Side-chain changes in a minibinder for an Ottowia oryzae N-acetyltransferase

The target is an N-acetyltransferase from Ottowia oryzae.

Target sequence: MSPMSAPTLRLLQTADLPAYKVLRDTGLLHDPQAFTSDYETTHAQPASAYGTRLGQPPQDHFTLGAFAAPVGDAPPELIGAVVCEREARRKVRHQASLLGMVVAPHARGQGVGRALLAAFDTLARQLPGLEQIVLSVTASNLAAVRLYEQAGFQRYGLLAKALKIGDTYYDKALMARTL

Starting binder sequence: SEEEKERREREMRALQEYLLMLHTFLKRLKESGDSPENRRAIRMIEEQIRIVTARLQALMAAA

The predicted pose of the binder on its target:
């Protein structure tokens, strides 16, 4: 896959939340093992429920979106997203979680995840006193694990049987990176 | 170029497959009964279908 048509990266705002919910809901249905949340519970929530994750540095949290490169006068299409959530308590405020990484199925393999991680790093460095990013990822999602390793994350643990979907269990790799 | 043409055609195929998935979700929601949650989801899926369709049409026009 050629990455010549680089995505546009920007912070999501309230008007983006309907598209964001569609991206999340379709991801939950298509790849349930990639999410801790389940479709049935999330479907019941309005798009505005994600509003608490909107923000920009130096606020404690933000949601970064990737939009497909423009084609003609077509409206922008949200094709990926990732969330930064800084720890609230004083002893752990040097840490933030990277969570909610999602890329639309038709946009996978085109560098969108890498672009999101690069922009995430730039924005996270604007949070005063932040030193460390942590994440968890389904261990069998080798493409995602490799993506995070290439971005400098190192695995520090494995949570066996972290997810149970029906009778199937999935482990989670626990990864961290210093800024 | 041949590389650009192949990339455009691959994206168009991927968007068509994504549209099929979105229409399948829409059908499921419409068959699941009337509820505020389903009505909200239907509107959001219909908007996403419109956006993806417009992108597909723009790629076709650029061909």
């Amino acid at each position: 896959m050629s990455p010549m048509s680089a995505p546009t990266l920007r912070l999501l705002q309230t008007a983006d939340l309907p598209a964001y919910k569609v991206l999340r809901d379709t991801g939950l249905l298509h790849d349930p093992q990639a999410f801790t949340s389940d479709y049935e519970t999330t479907h019941a929530q309005p798009a505005s429920a994600y509003g608490t994750r909107l923000g920009q540095p130096p606020q404690d949290h933000f949601t970064l979106g990737a939009f497909a490169a423009p084609v003609g006068d077509a409206p922008p299409e949200l094709i990926g997203a990732v969330v930064c959530e800084r720890e609230a308590r004083r002893k752990v405020r040097h840490q933030a979680s990277l969570l909610g990484m999602v890329v639309a199925p038709h946009a996978r393999g085109q560098g969108v995840g890498r672009a999101l991680l690069a922009a995430f790093d730039t924005l996270a460095r604007q949070l005063p006193g932040l030193e460390q990013i942590v994440l968890s990822v389904t261990a069998s999602n080798l493409a995602a694990v490799r993506l995070y390793e290439q971005a400098g994350f190192q695995r520090y643990g494995l949570l066996a049987k972290a997810l149970k979907i029906g009778d199937t269990y999935y482990d989670k790799a626990l990864m961290a990176r210093t800024l | 170029s041949e590389e650009e043409k192949e990339r455009r055609e691959r994206e168009m195929r991927a968007l068509q497959e994504y549209l099929l998935m979105l229409h399948t979700f829409l059908k499921r929601l419409k068959e699941s009964g009337d509820s505020p949650e389903n009505r909200r989801a239907i509107r959001m899926i219909e908007e996403q279908i419109r956006i993806v369709t417009a992108r597909l049409q723009a790629l076709m026009a650029a061909a």

All structures and shifts in binding described here are computed predictions, with no measurement to confirm them.

Round 1 applies E37V+R50S+L59R to the starting design and is predicted to weaken binding greatly. In the binder's second helix, Glu37 rests against target Ala44, Arg50 grazes target Pro75, and Leu59 meets target Val71. The variant cannot be placed reliably, so its contacts are unknown. Putting a charge beside the nonpolar valine may be costly, but the changes cannot be judged separately.

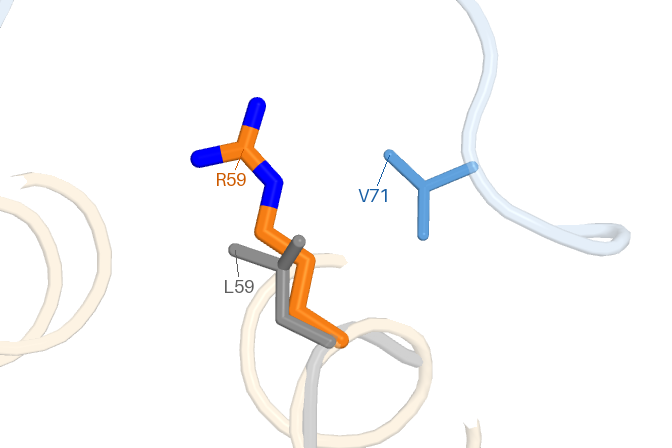
L59R overlaid on the earlier pose near target Val71, with the old side chain gray, the new one orange and target residues blue. Here and below, any dashes link polar atoms that lie close in one sampled model; a bond that most other predictions lack is treated as absent in the text.

Round 2, R7M+L29R+E37D+Q48L, is predicted to destabilize the complex severely. Beforehand, binder Arg7 hydrogen-bonds to target Ser2, binder Leu29 skims target Tyr39 and His43, and binder Glu37 and Gln48 touch target Ala44 and Val22, respectively. Methionine cannot donate arginine's side-chain hydrogen bond, which is one possible cost, though no dependable pose emerges.

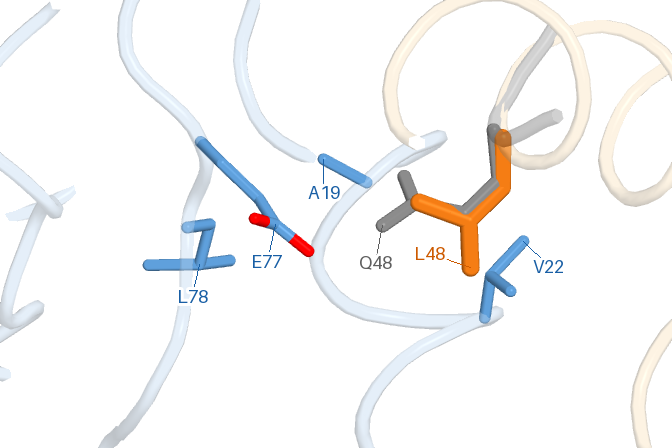
Q48L with target Ala19, Val22, Glu77 and Leu78.

Round 3 tries I51L alone, and the prediction is much weaker binding. Binder Ile51 lies against target Pro75 and Glu77, while the leucine version has no clear placement. The two side chains are alike in size and hydrophobicity, so the branching may matter in this version of the binder. The contacts do not explain so large a loss.

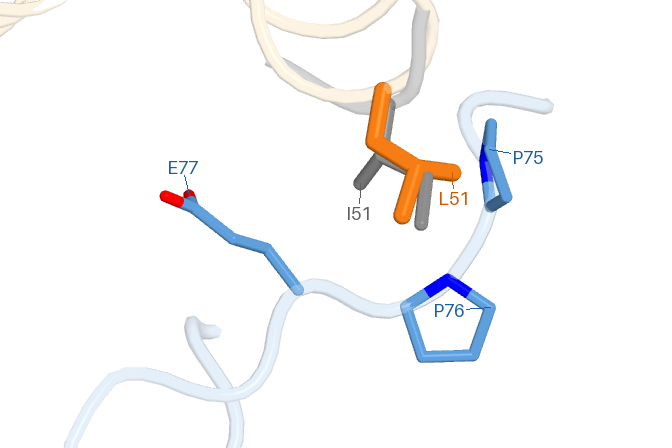
I51L overlaid on the earlier pose beside target Pro75, Pro76 and Glu77.

In round 4, R28W+E37S+R40H is predicted to weaken binding sharply. Binder Arg28 only brushes target Leu29, binder Glu37 meets target Ala44, and binder Arg40 just reaches the target stretch from Ala44 to Pro46. These modest contacts offer little explanation, and the variant's position is uncertain.

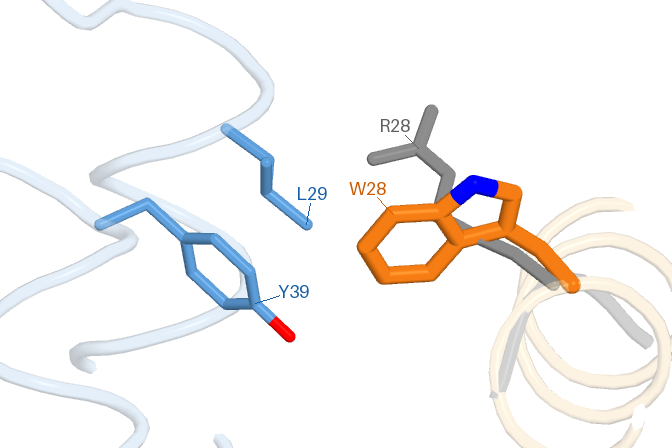
R28W on the earlier pose, near target Leu29 and Tyr39.

Round 5 makes A41V, which is predicted to destabilize the complex. Binder Ala41, in the second helix, sits at the edge of contact with target His43. A branched valine may crowd this spot or suit the helix less well, but there is no trustworthy pose to check. The starting design remains the best design so far.

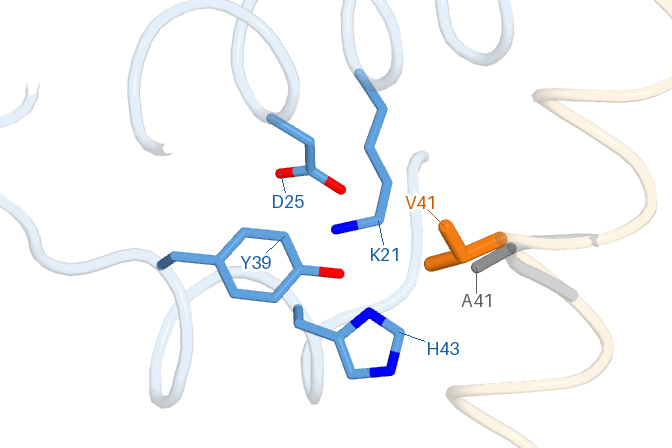
A41V on the earlier pose, among target Lys21, Asp25, Tyr39 and His43.

Round 6 makes M44A, which is predicted to strengthen binding greatly. Binder Met44, in the second helix, leans on target Pro18 and Lys21, whereas alanine keeps only the proline contact. A plausible reading is that methionine is too bulky here and a short, helix-friendly side chain lets the binder seat better. M44A is carried forward.

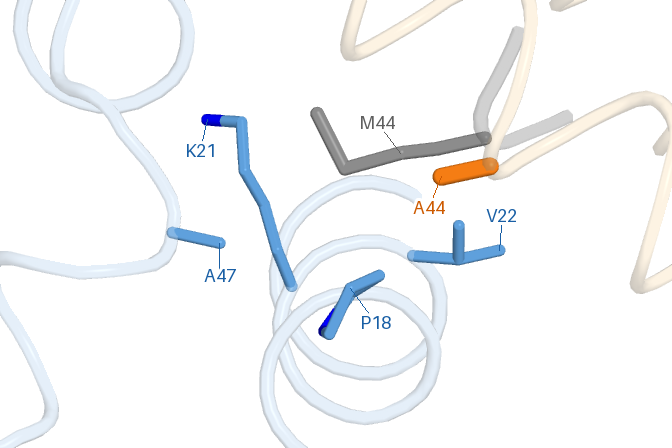
M44A with target Pro18, Lys21, Val22 and Ala47.

Round 7 adds F25D+R50K+A58S to the M44A design, with a large predicted weakening of binding. Phe25, in the binder's first helix, covers target Asp25, Thr26, Leu29 and Tyr39. Binder Ala58 touches target Val71, and binder Arg50 has no consistent partner. The new pose is unresolved, but aspartate is a likely culprit, since it removes a nonpolar surface and brings negative charge toward target Asp25.

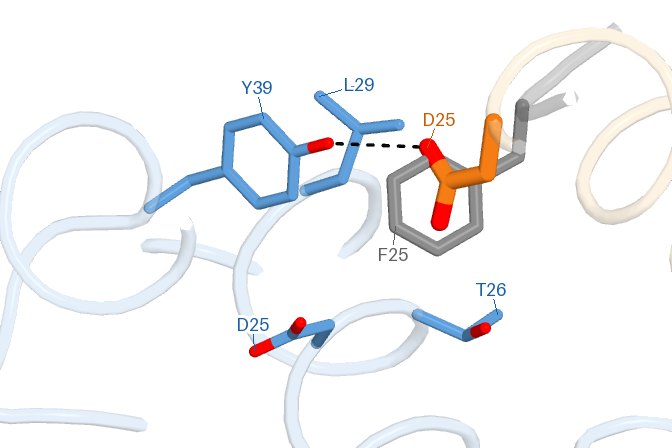
F25D with target Asp25, Thr26, Leu29 and Tyr39.

Round 8, L15M+Y18M+Q48L, is predicted to destabilize the complex substantially. Binder Leu15 and Tyr18 both meet target His106, and the tyrosine also lies against target Pro105. Binder Gln48 contacts target Ala19 and Val22. Losing the aromatic ring or the polar amide could each matter, and the variant gives no reliable geometry for telling which.

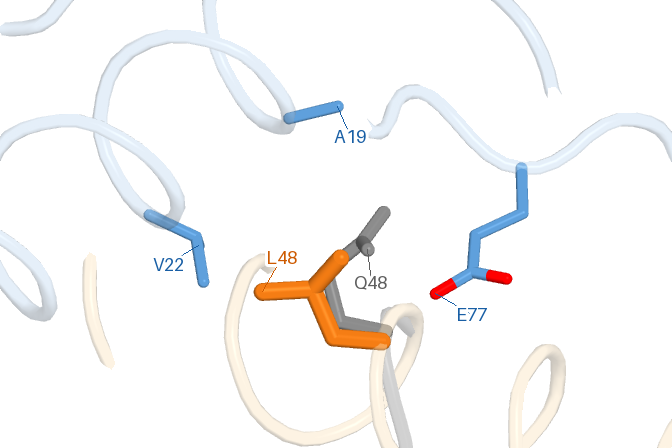
Q48L overlaid on the earlier pose, near target Ala19, Val22 and Glu77.

In round 9, R7L alone is predicted to weaken binding a great deal. In the best design so far, binder Arg7 makes only glancing contact with target Ser2 and Pro3, and with leucine the binder's placement becomes uncertain. This end of the first helix may prefer a long polar side chain, although such light contacts do not account for the size of the effect.

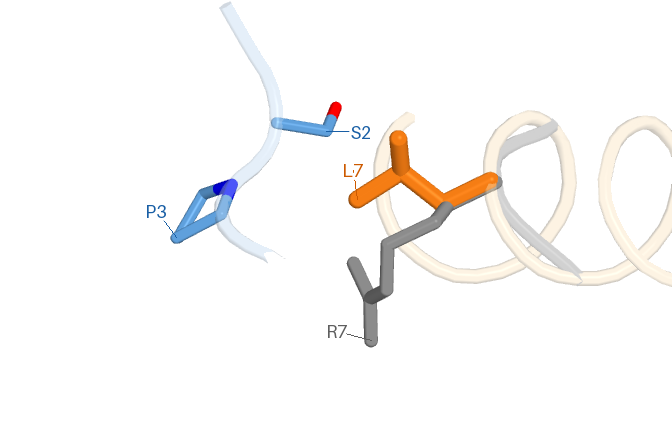
R7L on the earlier pose, beside target Ser2 and Pro3.

Round 10 brings R7Y+L22Q+R55H and a strong predicted destabilization of the complex. Binder Arg55 hydrogen-bonds to the backbone of target Ala69 and rests on target Val71, and histidine is probably too short to do both. The variant, which has no settled pose, also gives up Arg7 and makes binder position 22 polar where leucine grazes target Val22 and Thr26.

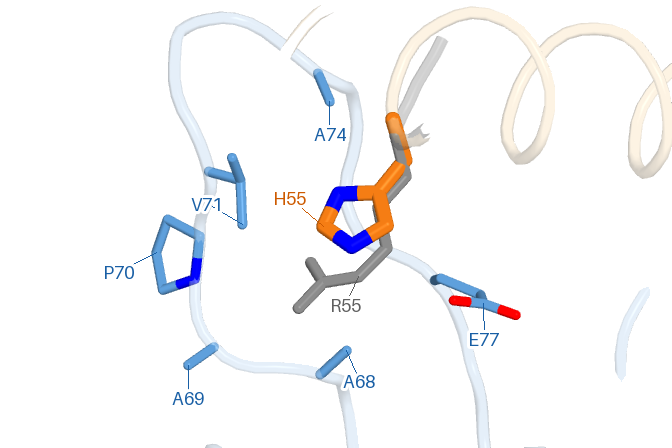
R55H on the earlier pose, with target residues including Ala69, Val71 and Glu77.

Round 11 tries E3P+L22Y+E37K, and binding is predicted to weaken markedly. Binder Glu3 just reaches target Ser2, binder Leu22 lies close to target Val22 and Thr26, and binder Glu37 contacts target Ala44. New contacts cannot be assigned. Tyrosine may be too large for the leucine's space, and proline or the charge reversal could add to the cost.

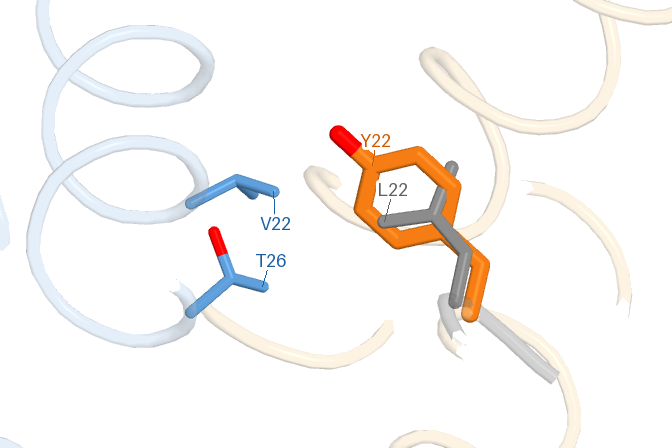
L22Y overlaid on the earlier pose, near target Val22 and Thr26.

For round 12, L22F+F25R+L29P+Q48K, the prediction is a far less stable complex. The changes put a charge where binder Phe25 covers target Leu29 and Tyr39, another near target Val22, and a bulky ring near target Thr26. Proline at binder position 29 may also disrupt the first helix, because it lacks a backbone amide hydrogen. Without a credible pose, these causes stay entangled.

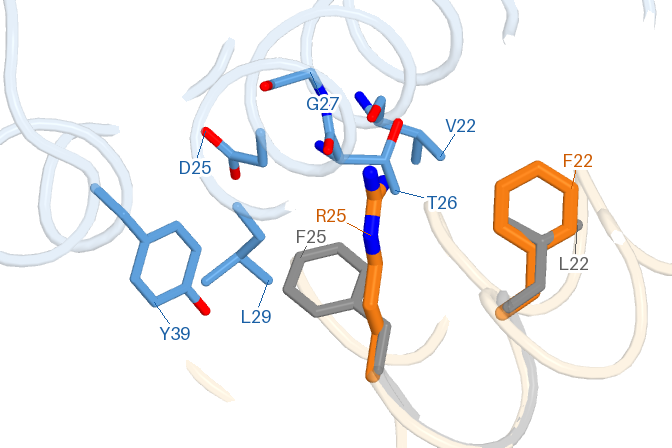
F25R and L22F on the earlier pose, with target Val22, Asp25, Thr26, Leu29 and Tyr39.

Round 13, A14G, is predicted to stabilize the complex. Binder Ala14, in the first helix, presses against target His106, while glycine hardly reaches it. Elsewhere, binder Arg7 gains a hydrogen bond to the backbone of target Pro3 and contact with target Pro3 and Met4. Glycine usually costs helix stability, but removing the methyl group may let this end settle closer to the target. A14G joins M44A.

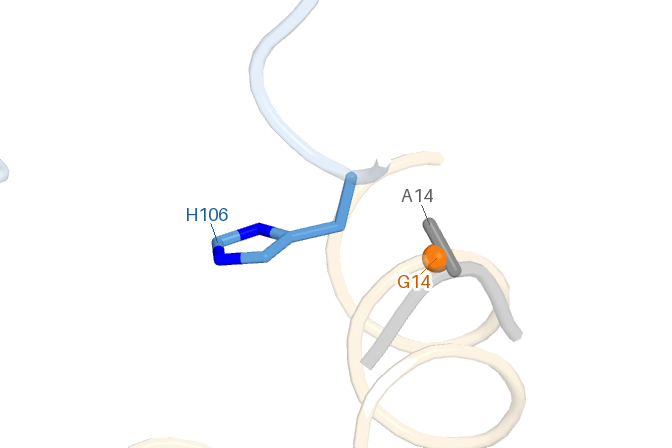
A14G beside target His106.

In round 14, L15A+R28K+I51L is predicted to strengthen binding. Binder Ala15 keeps only a trace of leucine's contact with target His106, and binder Lys28 loses arginine's faint contact with target Leu29. Binder Leu51 stays against target Glu77 but no longer rests on Pro75. The pose shifts, so binder Arg7 leaves target Pro3 and Met4 for Gln110, while binder Glu11 gains a hydrogen bond to target Ser2 and contact with target His106.

The benefit may come from this repositioning. I51L alone is strongly unfavorable in round 3, so its effect seems to depend on the surrounding sequence. All three changes are kept.

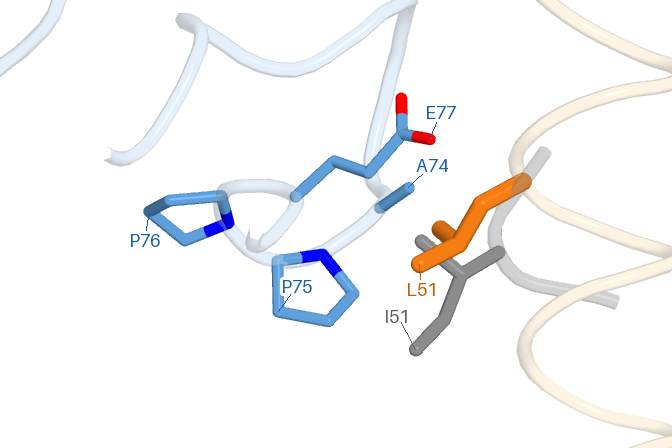
I51L with target Ala74, Pro75, Pro76 and Glu77.

Round 15 introduces E11N+Y18D+E47H+R50M, which is predicted to weaken binding drastically. Binder Tyr18 spans target Thr26, Ala104, Pro105 and His106, and binder Glu11 bonds to target Ser2 while touching target Met4 and His106. Binder Glu47 and Arg50 have little or no contact. Shortening the two engaged side chains is the likelier cause, although the variant cannot be positioned with confidence.

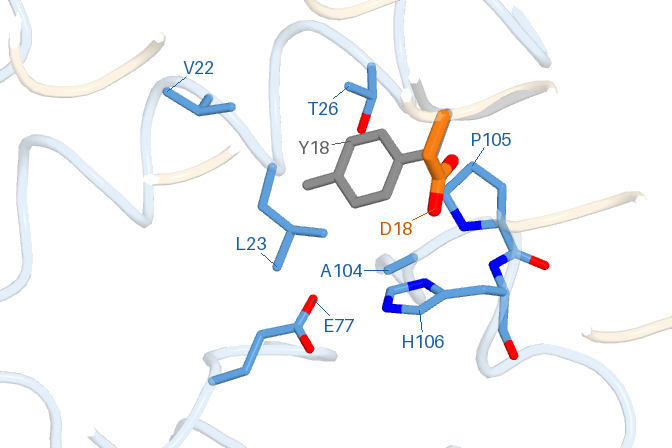
Y18D on the earlier pose, with target residues including Thr26, Ala104, Pro105 and His106.

Round 16 tries M21V, and predicted binding is essentially unchanged. Binder Met21, in the first helix, contacts target Thr26, Leu29 and His30. Valine keeps the threonine and histidine contacts, suggesting that methionine's extra reach is dispensable. The best design so far retains Met21.

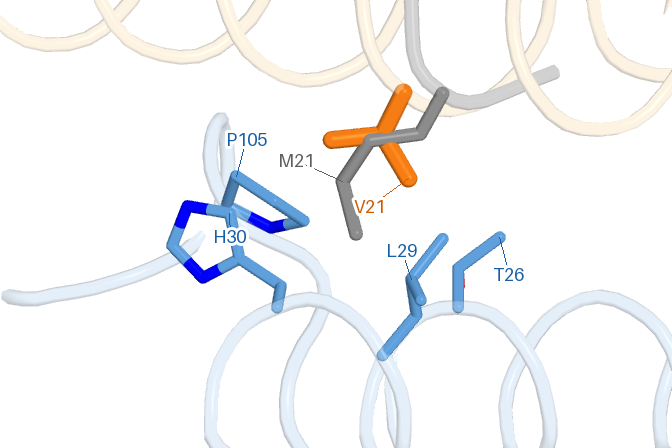
M21V with target Thr26, Leu29, His30 and Pro105.

Round 17 combines M21V+F25L+E37H+I45T and is predicted to stabilize the complex. Binder Val21 now reaches target Thr26, Leu29 and His30, as methionine does. Binder Leu25 keeps phenylalanine's contacts with target Asp25, Leu29 and Tyr39 but loses target Thr26, which binder Leu22 now meets. Binder Lys28 settles against target Leu29 and Tyr39. Like the residues they replace, binder His37 touches target Pro46 and binder Thr45 grazes target Val22.

Smaller nonpolar side chains may let their neighbors fit more closely. Since M21V alone is neutral, the gain seems to need at least one of the other changes. All four are carried forward.

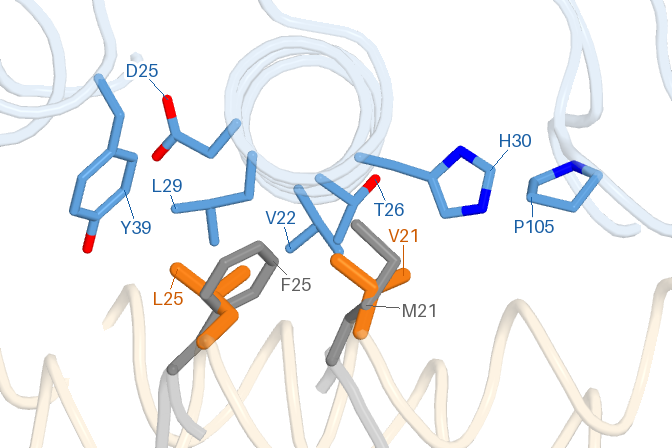
F25L and M21V with target Asp25, Thr26, Leu29, His30 and Tyr39.

Round 18 combines Y18E+L22H+L51F and is predicted to destabilize the complex heavily. It removes the ring of binder Tyr18 from the target patch around Pro105 and His106, puts a polar ring by target Thr26, and enlarges binder Leu51 next to target Glu77. No reliable pose results. Loss of the tyrosine is a plausible contributor, as in rounds 8 and 15.

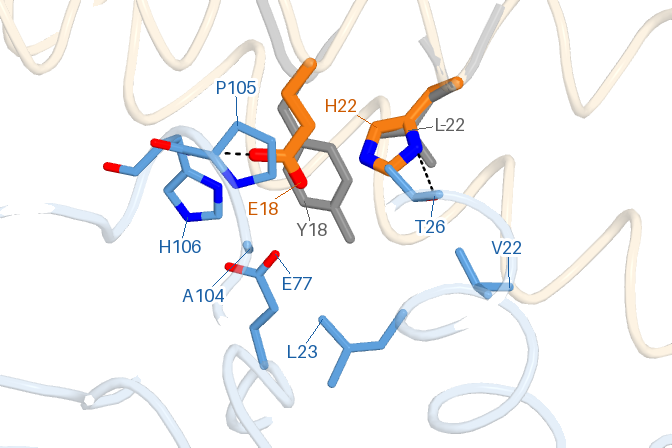
Y18E and L22H with target residues including Val22, Thr26, Pro105 and His106.

The best design overall is that of round 17, carrying A14G+L15A+M21V+F25L+R28K+E37H+M44A+I45T+I51L. It is predicted to bind far more strongly than the start, and its interface is modelled with confidence.

Final binder sequence: SEEEKERREREMRGAQEYLLVLHTLLKKLKESGDSPHNRRAIRATEEQIRLVTARLQALMAAA

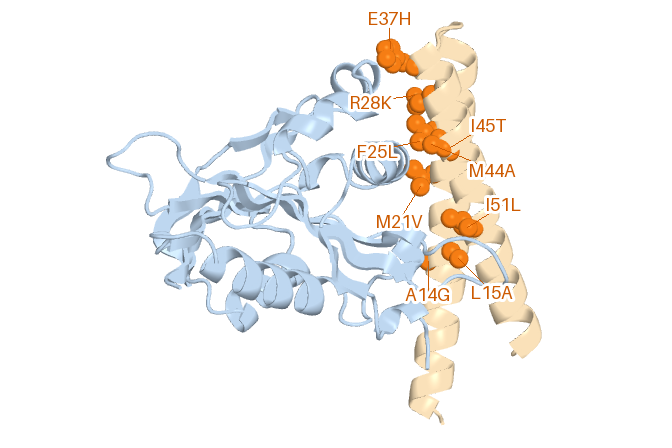
The whole final complex, with the target pale blue, the binder pale orange and side chains that differ from the start as orange spheres.

For this target, the predictions favor a first helix with tyrosine at position 18, against target Thr26 and Ala104 to His106. They favor medium-sized nonpolar side chains at binder positions 21, 22 and 25, which together with Lys28 cover the target surface around Thr26, Leu29, His30 and Tyr39. Long polar residues hold the end of that helix: binder Arg7 meets target Gln110, binder Arg10 bonds to the backbone of target Gly109, and binder Glu11 bonds to target Ser2.

On the second helix, the favored design has Arg55 bonding to the backbone of target Ala69 and forming a salt bridge with target Glu77. That glutamate also takes a hydrogen bond from binder Gln48 and touches binder Leu51. Binder Ala54 and Ala58 meet target Val71, and binder His37 meets target Pro46. The clearest single-change gains come from less bulk, with alanine at binder position 44 facing target Pro18 and glycine at 14 facing target His106.

The predictions argue against leucine at binder position 7 and valine at 41, and support leucine at 51 only alongside other changes. On the less certain evidence of combined changes, they also disfavor replacing binder Tyr18 or Arg55, placing a charge at 25, putting a polar or aromatic residue at 22, and introducing proline into the first helix.